# A helical minibinder and its interface with a four helix bundle protein

The starting design is a 90-residue minibinder that lays its first two helices against its target, a four helix bundle protein from the Bacteroidota/Chlorobiota group.

Target sequence: MATFNTFEEITAWQKARVLCSKIQTLTTTTDLAKDYKLKDQINGSSGSIMDNIAEGFGRGGNNEFIQFLTVSLGSASECQSQLYRILDRKYINKIQFDELYFLCNEIRKIIFGLINYIQASSQKGLKFKNRNNNKNNNNSSGSNNNPLTIN

Starting binder sequence: MSRYLKMAIQGILENMKELLSEATSLEEAQEIVELVEDFLEILEEEGEEESEAYKDLKKLKKQAKKAKSIEEVKEKMEEFADRAEEYLNQ

Co-folded model of the target and the binder:
Amino acid sequence: MATFNTFEEITAWQKARVLCSKIQTLTTTTDLAKDYKLKDQINGSSGSIMDNIAEGFGRGGNNEFIQFLTVSLGSASECQSQLYRILDRKYINKIQFDELYFLCNEIRKIIFGLINYIQASSQKGLKFKNRNNNKNNNNSSGSNNNPLTIN
Amino acid sequence: MSRYLKMAIQGILENMKELLSEATSLEEAQEIVELVEDFLEILEEEGEEESEAYKDLKKLKKQAKKAKSIEEVKEKMEEFADRAEEYLNQ
């Protein structure tokens, strides 16, 4: 009956893994393979999306998870910026660009939703006239509302 | 649909409700309604655009965009949230 919560179950992580796989394919099958600096940059930014989701989950605190999810949001935007450079250097066509760009957008939307879910879960047991009246950023409103458990 | 995707969608709804509770004009309220487009796009990516739930939600969003008062926007988006929750709990 025990259920394990693992970072592999996180949808945003799973989609970031697909993104990383698609970028790896570009780094071996297109002229990006020979642009060593840009290749290294986009491998770094796309990998950071995956890795920050996993690390934030592993730290076990809601506030820390939000901090790492926020880093993943920034890494997704950085990756999209590098995709424009890849497009402009003609390493990929518009269809390939749109696929990867849209996947980054989807990842960011899911991460943003998770951040808001975790924030709302922390505030459910309290009424505030001001949303910033929650003085404990790590305060969870209830153990049963914990979206992140490590068993 | 995975529980973490359901959680992300619930987070989108909670953000919309929080911002809408603070809206001070009809125009602002209608701009906040656009935040649920992220949820609808997630459903499209999951292959749900032919489902009755997706169609109902899209209609409710459209109705909220045509509302004539902040109160009407809030009523429609509460209906949106209830329908979305029903779908997510299937």

Every structure described here, and every effect on binding, is predicted by computation and has not been measured.

Binder helix 1 runs along the target. Near its beginning, Ser2, Arg3, Tyr4 and Leu5 meet the stretch around target Glu9, Ile10 and Thr11. Binder Met7 and Ala8 cover a largely nonpolar surface formed by target Ile110, Gly113, Leu114 and Tyr117, and the helix continues past target Asn116 and Ala120. Binder helix 2 rests Ile42 on target Ile110 and brings a row of acidic side chains toward target Lys15, Glu106 and Lys109.

Each mutant is made from, and compared with, the working design, meaning the best design up to that point.

## Helix 2 opposite target Glu106

Glu45Asn is predicted to strengthen binding. Binder Glu45 lies against target Phe102 and Glu106, which puts two negative charges close together. Asn45 gives up the Phe102 contact but stays against Glu106 and forms a hydrogen bond to it, and the binder shifts its position. The gain probably comes from exchanging a repulsive carboxylate for a neutral amide that can donate a hydrogen bond. Asn45 joins the working design.

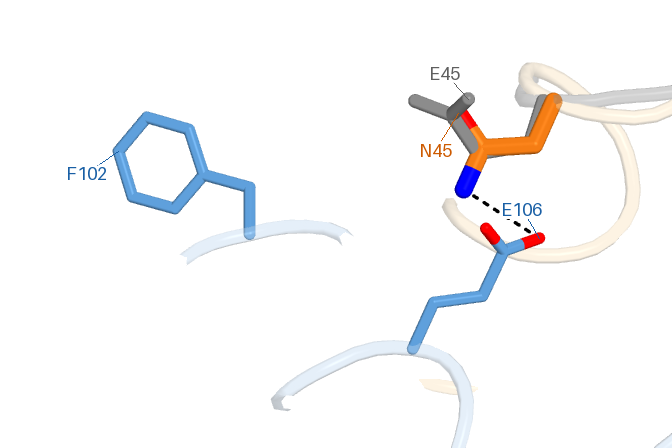
Glu45Asn beside target Phe102 and Glu106, with the old side chain in gray, the new one in orange and target residues in blue. In every panel, a dashed line is a polar contact in that particular model; only those that persist from model to model count as bonds in the text.

## The contact faces of helices 1 and 2

Tyr4Asn/Met7Leu/Gly11Gln is far inferior by the score. In the working design, binder Tyr4 leans on target Glu9 and Ile10, Met7 covers target Leu114 and Tyr117, and Gly11 just grazes target Gly113, Asn116 and Tyr117. The mutant cannot be placed reliably on the target, so its contacts are unknown. It removes a ring, introduces a branch and adds bulk at a close approach, and any of these could contribute. None is kept.

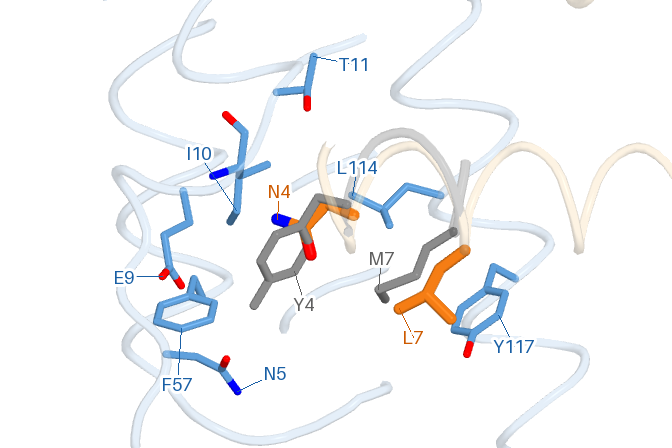
Tyr4Asn and Met7Leu, overlaid on the working design's pose, with target Asn5, Glu9, Ile10, Thr11, Phe57, Leu114 and Tyr117.

Tyr4Ser/Met7Glu/Gly11Asn is expected to hurt greatly, and it too yields no dependable arrangement of the two proteins. Serine is much smaller than tyrosine, glutamate would bring a charge to the nonpolar patch at target Leu114, and asparagine needs more room than glycine. These possible causes cannot be separated here, and the working design stands.

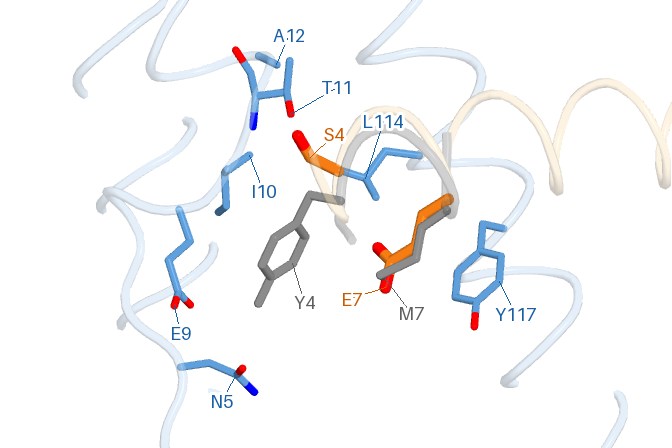
Tyr4Ser and Met7Glu, overlaid on the working design's pose, with target Asn5, Glu9, Ile10, Thr11, Ala12, Leu114 and Tyr117.

For Asn45Tyr, the predicted effect is negative. The tyrosine still touches target Glu106, but the hydrogen bond made by the asparagine is gone. Since both side chains are neutral, this suggests that binder position 45 benefits from a well-placed donor as well as from the absence of a negative charge. Asn45 stays.

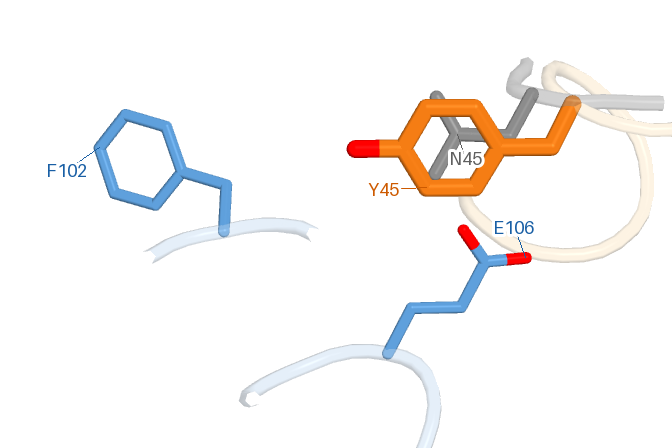
Asn45Tyr with target Phe102 and Glu106.

Ala8Leu is predicted to weaken binding severely. The methyl group of binder Ala8 nestles among target Ile110, Gly113 and Leu114, whereas the leucine mutant has no trustworthy placement. A glycine on a helix surface lets a partner helix come very close, and leucine is probably too large for the space that remains. Ala8 is retained.

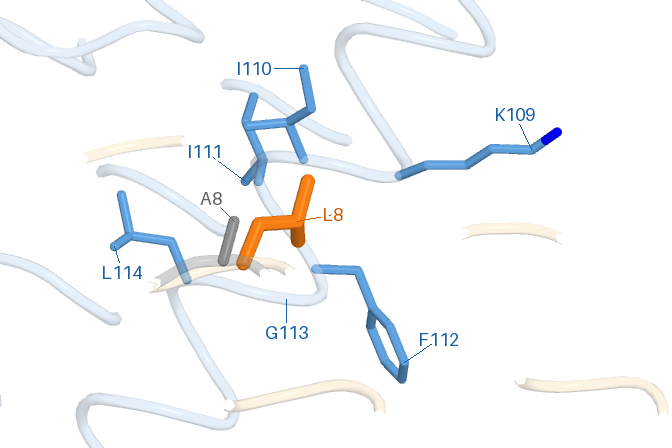
Ala8Leu, overlaid on the working design's pose, with the target segment from Lys109 to Leu114.

## Around target Lys15, Thr11 and Phe112

Asn15Phe/Glu46His/Met77Leu is superior by the score. Binder Phe15 meets the same target residues as the asparagine did, Phe112 and Asn116, but offers them a broader nonpolar face. Binder Glu46 has a salt bridge to target Lys15 while sitting near the like charge of target Glu106; His46 simply rests against Lys15, with neither the bridge nor the repulsion. Position 77, in binder helix 4, makes no lasting target contact with either side chain.

Elsewhere, binder Leu5 and Ile42 lose touch with target Ile110. Aromatic packing and relief of repulsion are both plausible sources of the net gain, but no single mutation can be credited. All three enter the working design.

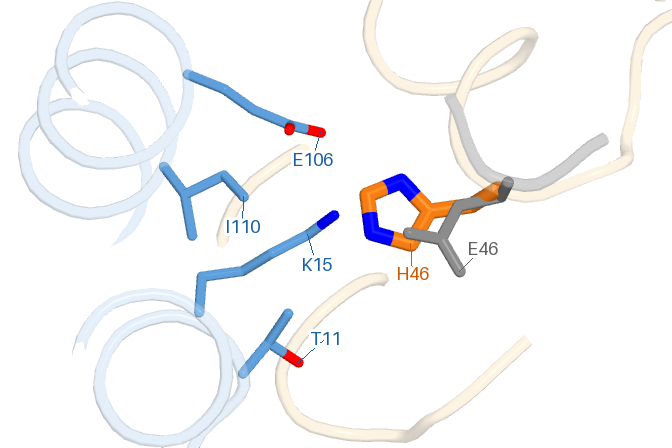
Glu46His with target Thr11, Lys15, Glu106 and Ile110.

Leu5Met has a strongly negative predicted effect. Binder Leu5 sits against target Thr11 and makes a backbone hydrogen bond with it. Met5 still touches Thr11 and also reaches target Ile110, and binder Ala8 gains contact with target Leu114. However, the backbone hydrogen bond disappears, as does the contact between binder His46 and target Lys15. A side chain can affect how its own backbone is seated, and the added packing apparently fails to make up for these losses. Leu5 stays.

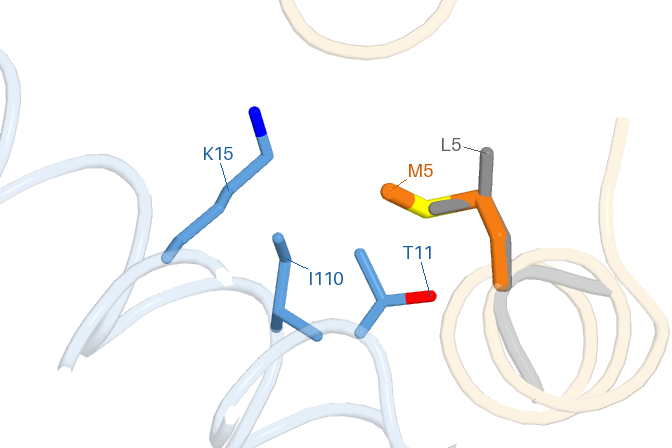
Leu5Met with target Thr11, Lys15 and Ile110.

## Along the target helix from Lys109 to Ala120

Asp38Tyr is expected to hurt badly. Binder Asp38 lies against target Lys109 and forms a salt bridge with it. With tyrosine there, no reliable complex is predicted. Loss of the charge pair is a likely cause, although the bulk of the ring could matter too. The working design keeps Asp38.

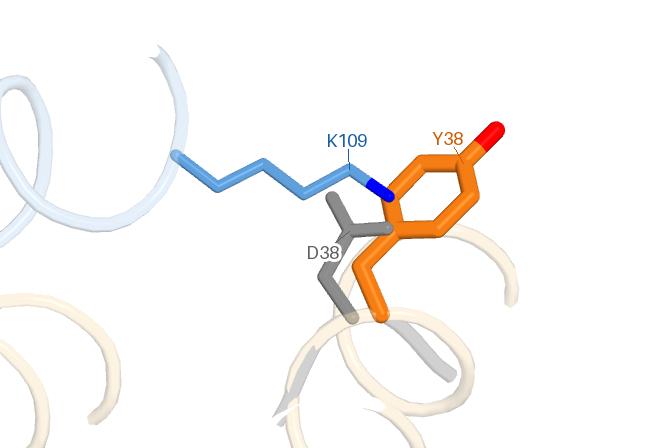
Asp38Tyr, overlaid on the working design's pose, with target Lys109.

By the score, Gly11Tyr is far inferior. Binder Gly11 only brushes target Gly113, Asn116 and Tyr117, which might look like a chance to add contacts, yet the tyrosine mutant finds no convincing position on the target. The helices probably pass too closely here to admit a ring, so light contact need not mean spare room. Gly11 remains.

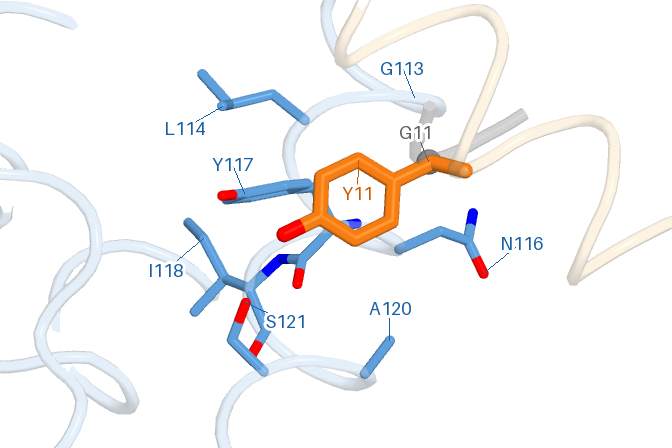
Gly11Tyr, overlaid on the working design's pose, with target Gly113, Leu114, Asn116, Tyr117, Ile118, Ala120 and Ser121.

Glu14Asp leaves predicted binding about the same. Binder Glu14 rests on target Ala120, and aspartate, with the same charge but one methylene fewer, scarcely reaches it. That contact seems to contribute little. The mutation is not carried forward.

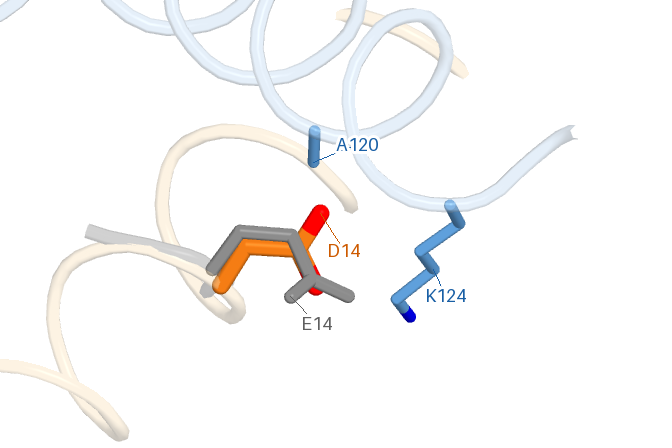
Glu14Asp with target Ala120 and Lys124.

## Beside target Glu9 and Lys109

The predicted effect of Tyr4Phe is roughly neutral. Phenylalanine keeps the tyrosine's contacts with target Glu9 and Ile10 and also touches target Asn5. The binder shifts, and its Arg3 gains a hydrogen bond to target Thr3. The tyrosine hydroxyl thus appears dispensable as long as the ring remains. With no clear gain, the working design retains Tyr4.

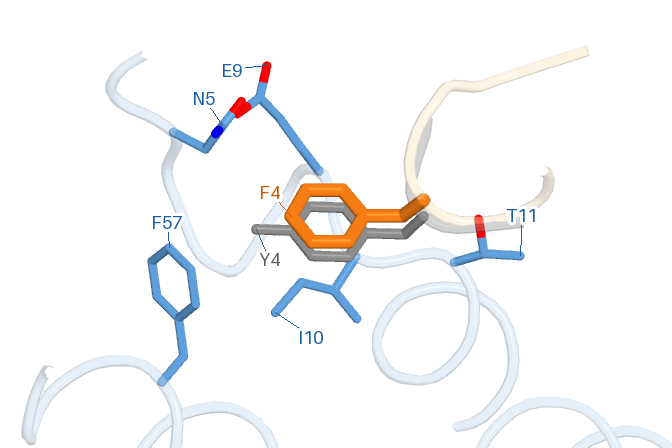
Tyr4Phe, with the earlier binder overlaid on the new pose, beside target Asn5, Glu9, Ile10, Thr11 and Phe57.

Glu41Gln is expected neither to help nor to hurt appreciably. Binder Glu41 forms a salt bridge with target Lys109, whereas glutamine makes no persistent target contact. Binder Asp38 pairs with the same lysine, which may make a second acid redundant. A salt bridge in a model is not necessarily an important one. Glu41 is left in place.

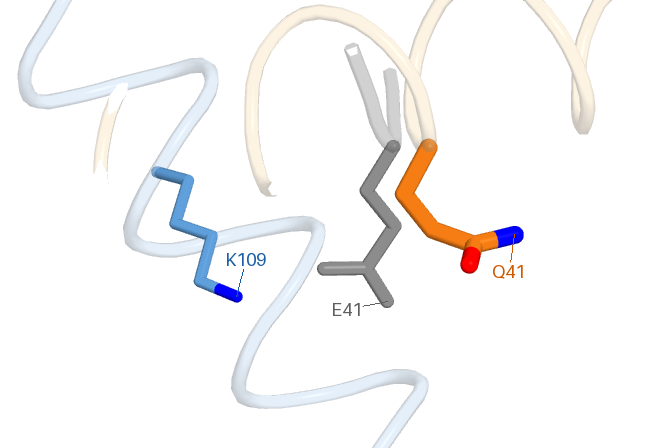
Glu41Gln with target Lys109.

## The middle and beginning of helix 1

Ile12Glu is predicted to weaken binding greatly. Binder Ile12 has only glancing contact with target Lys109 and Gly113, and the glutamate mutant cannot be positioned with confidence. Although a nearby lysine might seem to invite an acid, the carboxylate may be too buried beside Gly113, or the binder may need isoleucine to pack its own helices. Ile12 is kept.

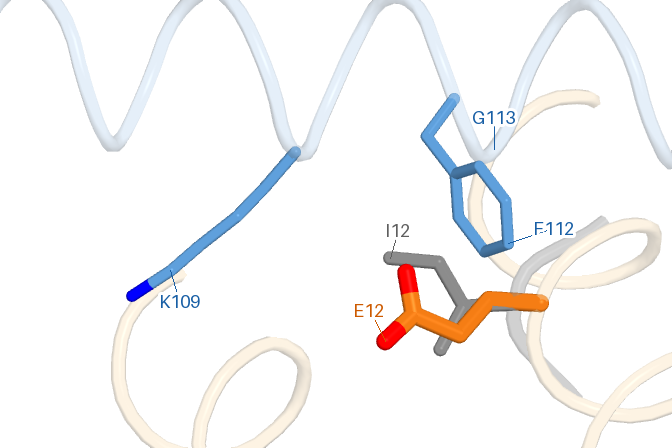
Ile12Glu, overlaid on the working design's pose, with target Lys109, Phe112 and Gly113.

Ile9Leu is predicted to strengthen binding greatly. Neither side chain at binder position 9 contacts the target consistently, so direct contacts do not explain the result. Elsewhere, binder Ile42 regains its contact with target Ile110. Leucine generally suits a helix better than the beta-branched isoleucine does, and it may adjust how the binder's helices sit together and present their surface. Leu9 becomes part of the working design.

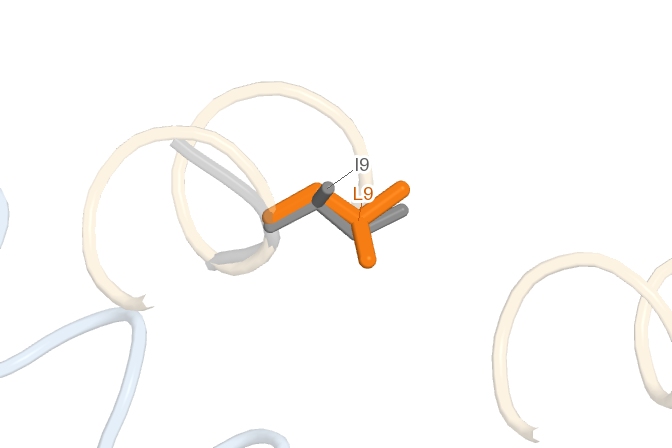
Ile9Leu, with no target residue near enough to be drawn.

For Gly11Leu, the predicted effect is large and negative. Where binder Gly11 skims target Gly113, Asn116 and Tyr117, leucine leaves no credible model of the complex. An aliphatic side chain therefore fares poorly here, just as an aromatic one does, which points to lack of space. The same reason would fit the triple mutants carrying glutamine or asparagine at this position. Gly11 stays.

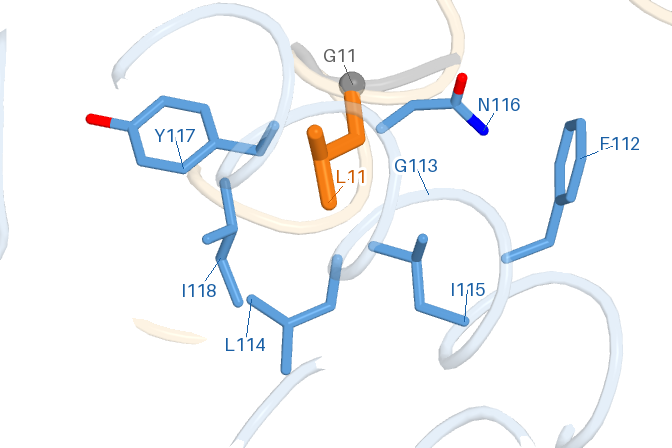
Gly11Leu, overlaid on the working design's pose, with the target segment from Phe112 to Ile118.

Tyr4Asn, on its own, is inferior by the score. Asparagine touches target Phe4 and Glu9 and hydrogen bonds to the Glu9 backbone, but loses the ring's contact with target Ile10. Binder Met7 trades target Leu114 for target Phe4, binder Ser2 loses its hydrogen bond to target Thr11, and binder Ile42 comes away from target Ile110. Together with the tolerance for phenylalanine, this suggests that a ring at position 4 helps seat the wider interface. The mutation is not adopted.

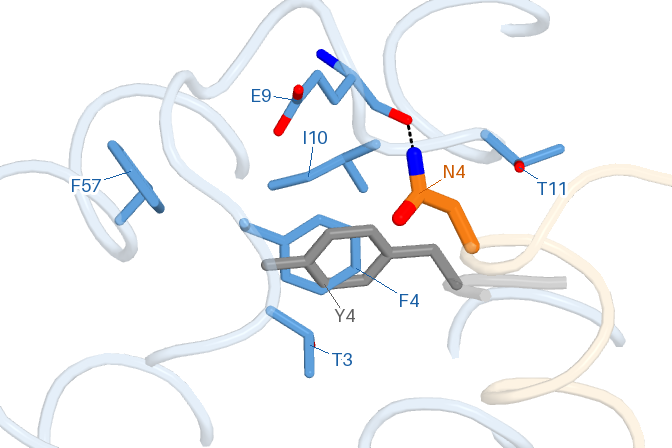
Tyr4Asn with target Thr3, Phe4, Glu9, Ile10, Thr11 and Phe57.

## The interface as a whole

The best design of the series carries Ile9Leu/Asn15Phe/Glu45Asn/Glu46His/Met77Leu. It is far superior to the starting design by the score, and its interface is predicted with confidence.

Final binder sequence: MSRYLKMALQGILEFMKELLSEATSLEEAQEIVELVEDFLEILENHGEEESEAYKDLKKLKKQAKKAKSIEEVKEKLEEFADRAEEYLNQ

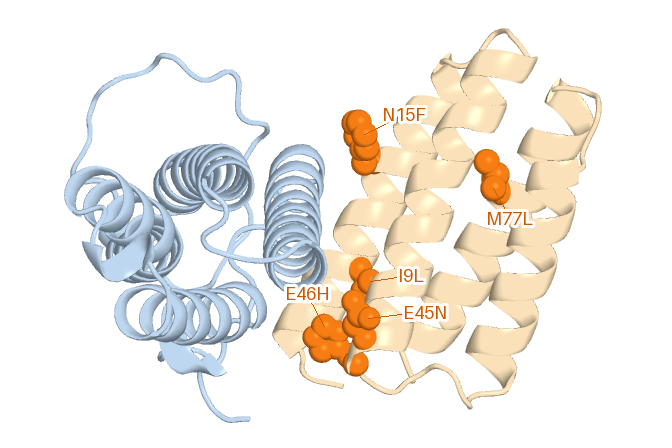
The whole final complex, with the target in pale blue, the binder in pale orange and side chains that differ from the start as orange spheres.

Against this target, the predictions favor a binder whose helix 1 fits closely around target Gly113, with alanine at position 8 and glycine at position 11. They favor an aromatic ring at binder position 4 over target Glu9 and Ile10, and Leu5 with its backbone hydrogen bond to target Thr11. Leucine is preferred at position 9 and isoleucine at 12, despite little or no direct contact. Binder Met7 and Phe15 supply nonpolar packing, although neither is tested alone.

On helix 2, the predictions favor Asp38 opposite target Lys109 and a small neutral hydrogen bond donor, Asn45, opposite target Glu106. Binder Ile42 on target Ile110 and binder His46 on target Lys15 complete this face, with their separate contributions unknown. Binder positions 14 and 41 tolerate conservative changes. The changes to avoid, as modelled, are added bulk at 8 or 11, an acid at 12 or 45, tyrosine at 38 or 45, methionine at 5, and loss of the ring at 4.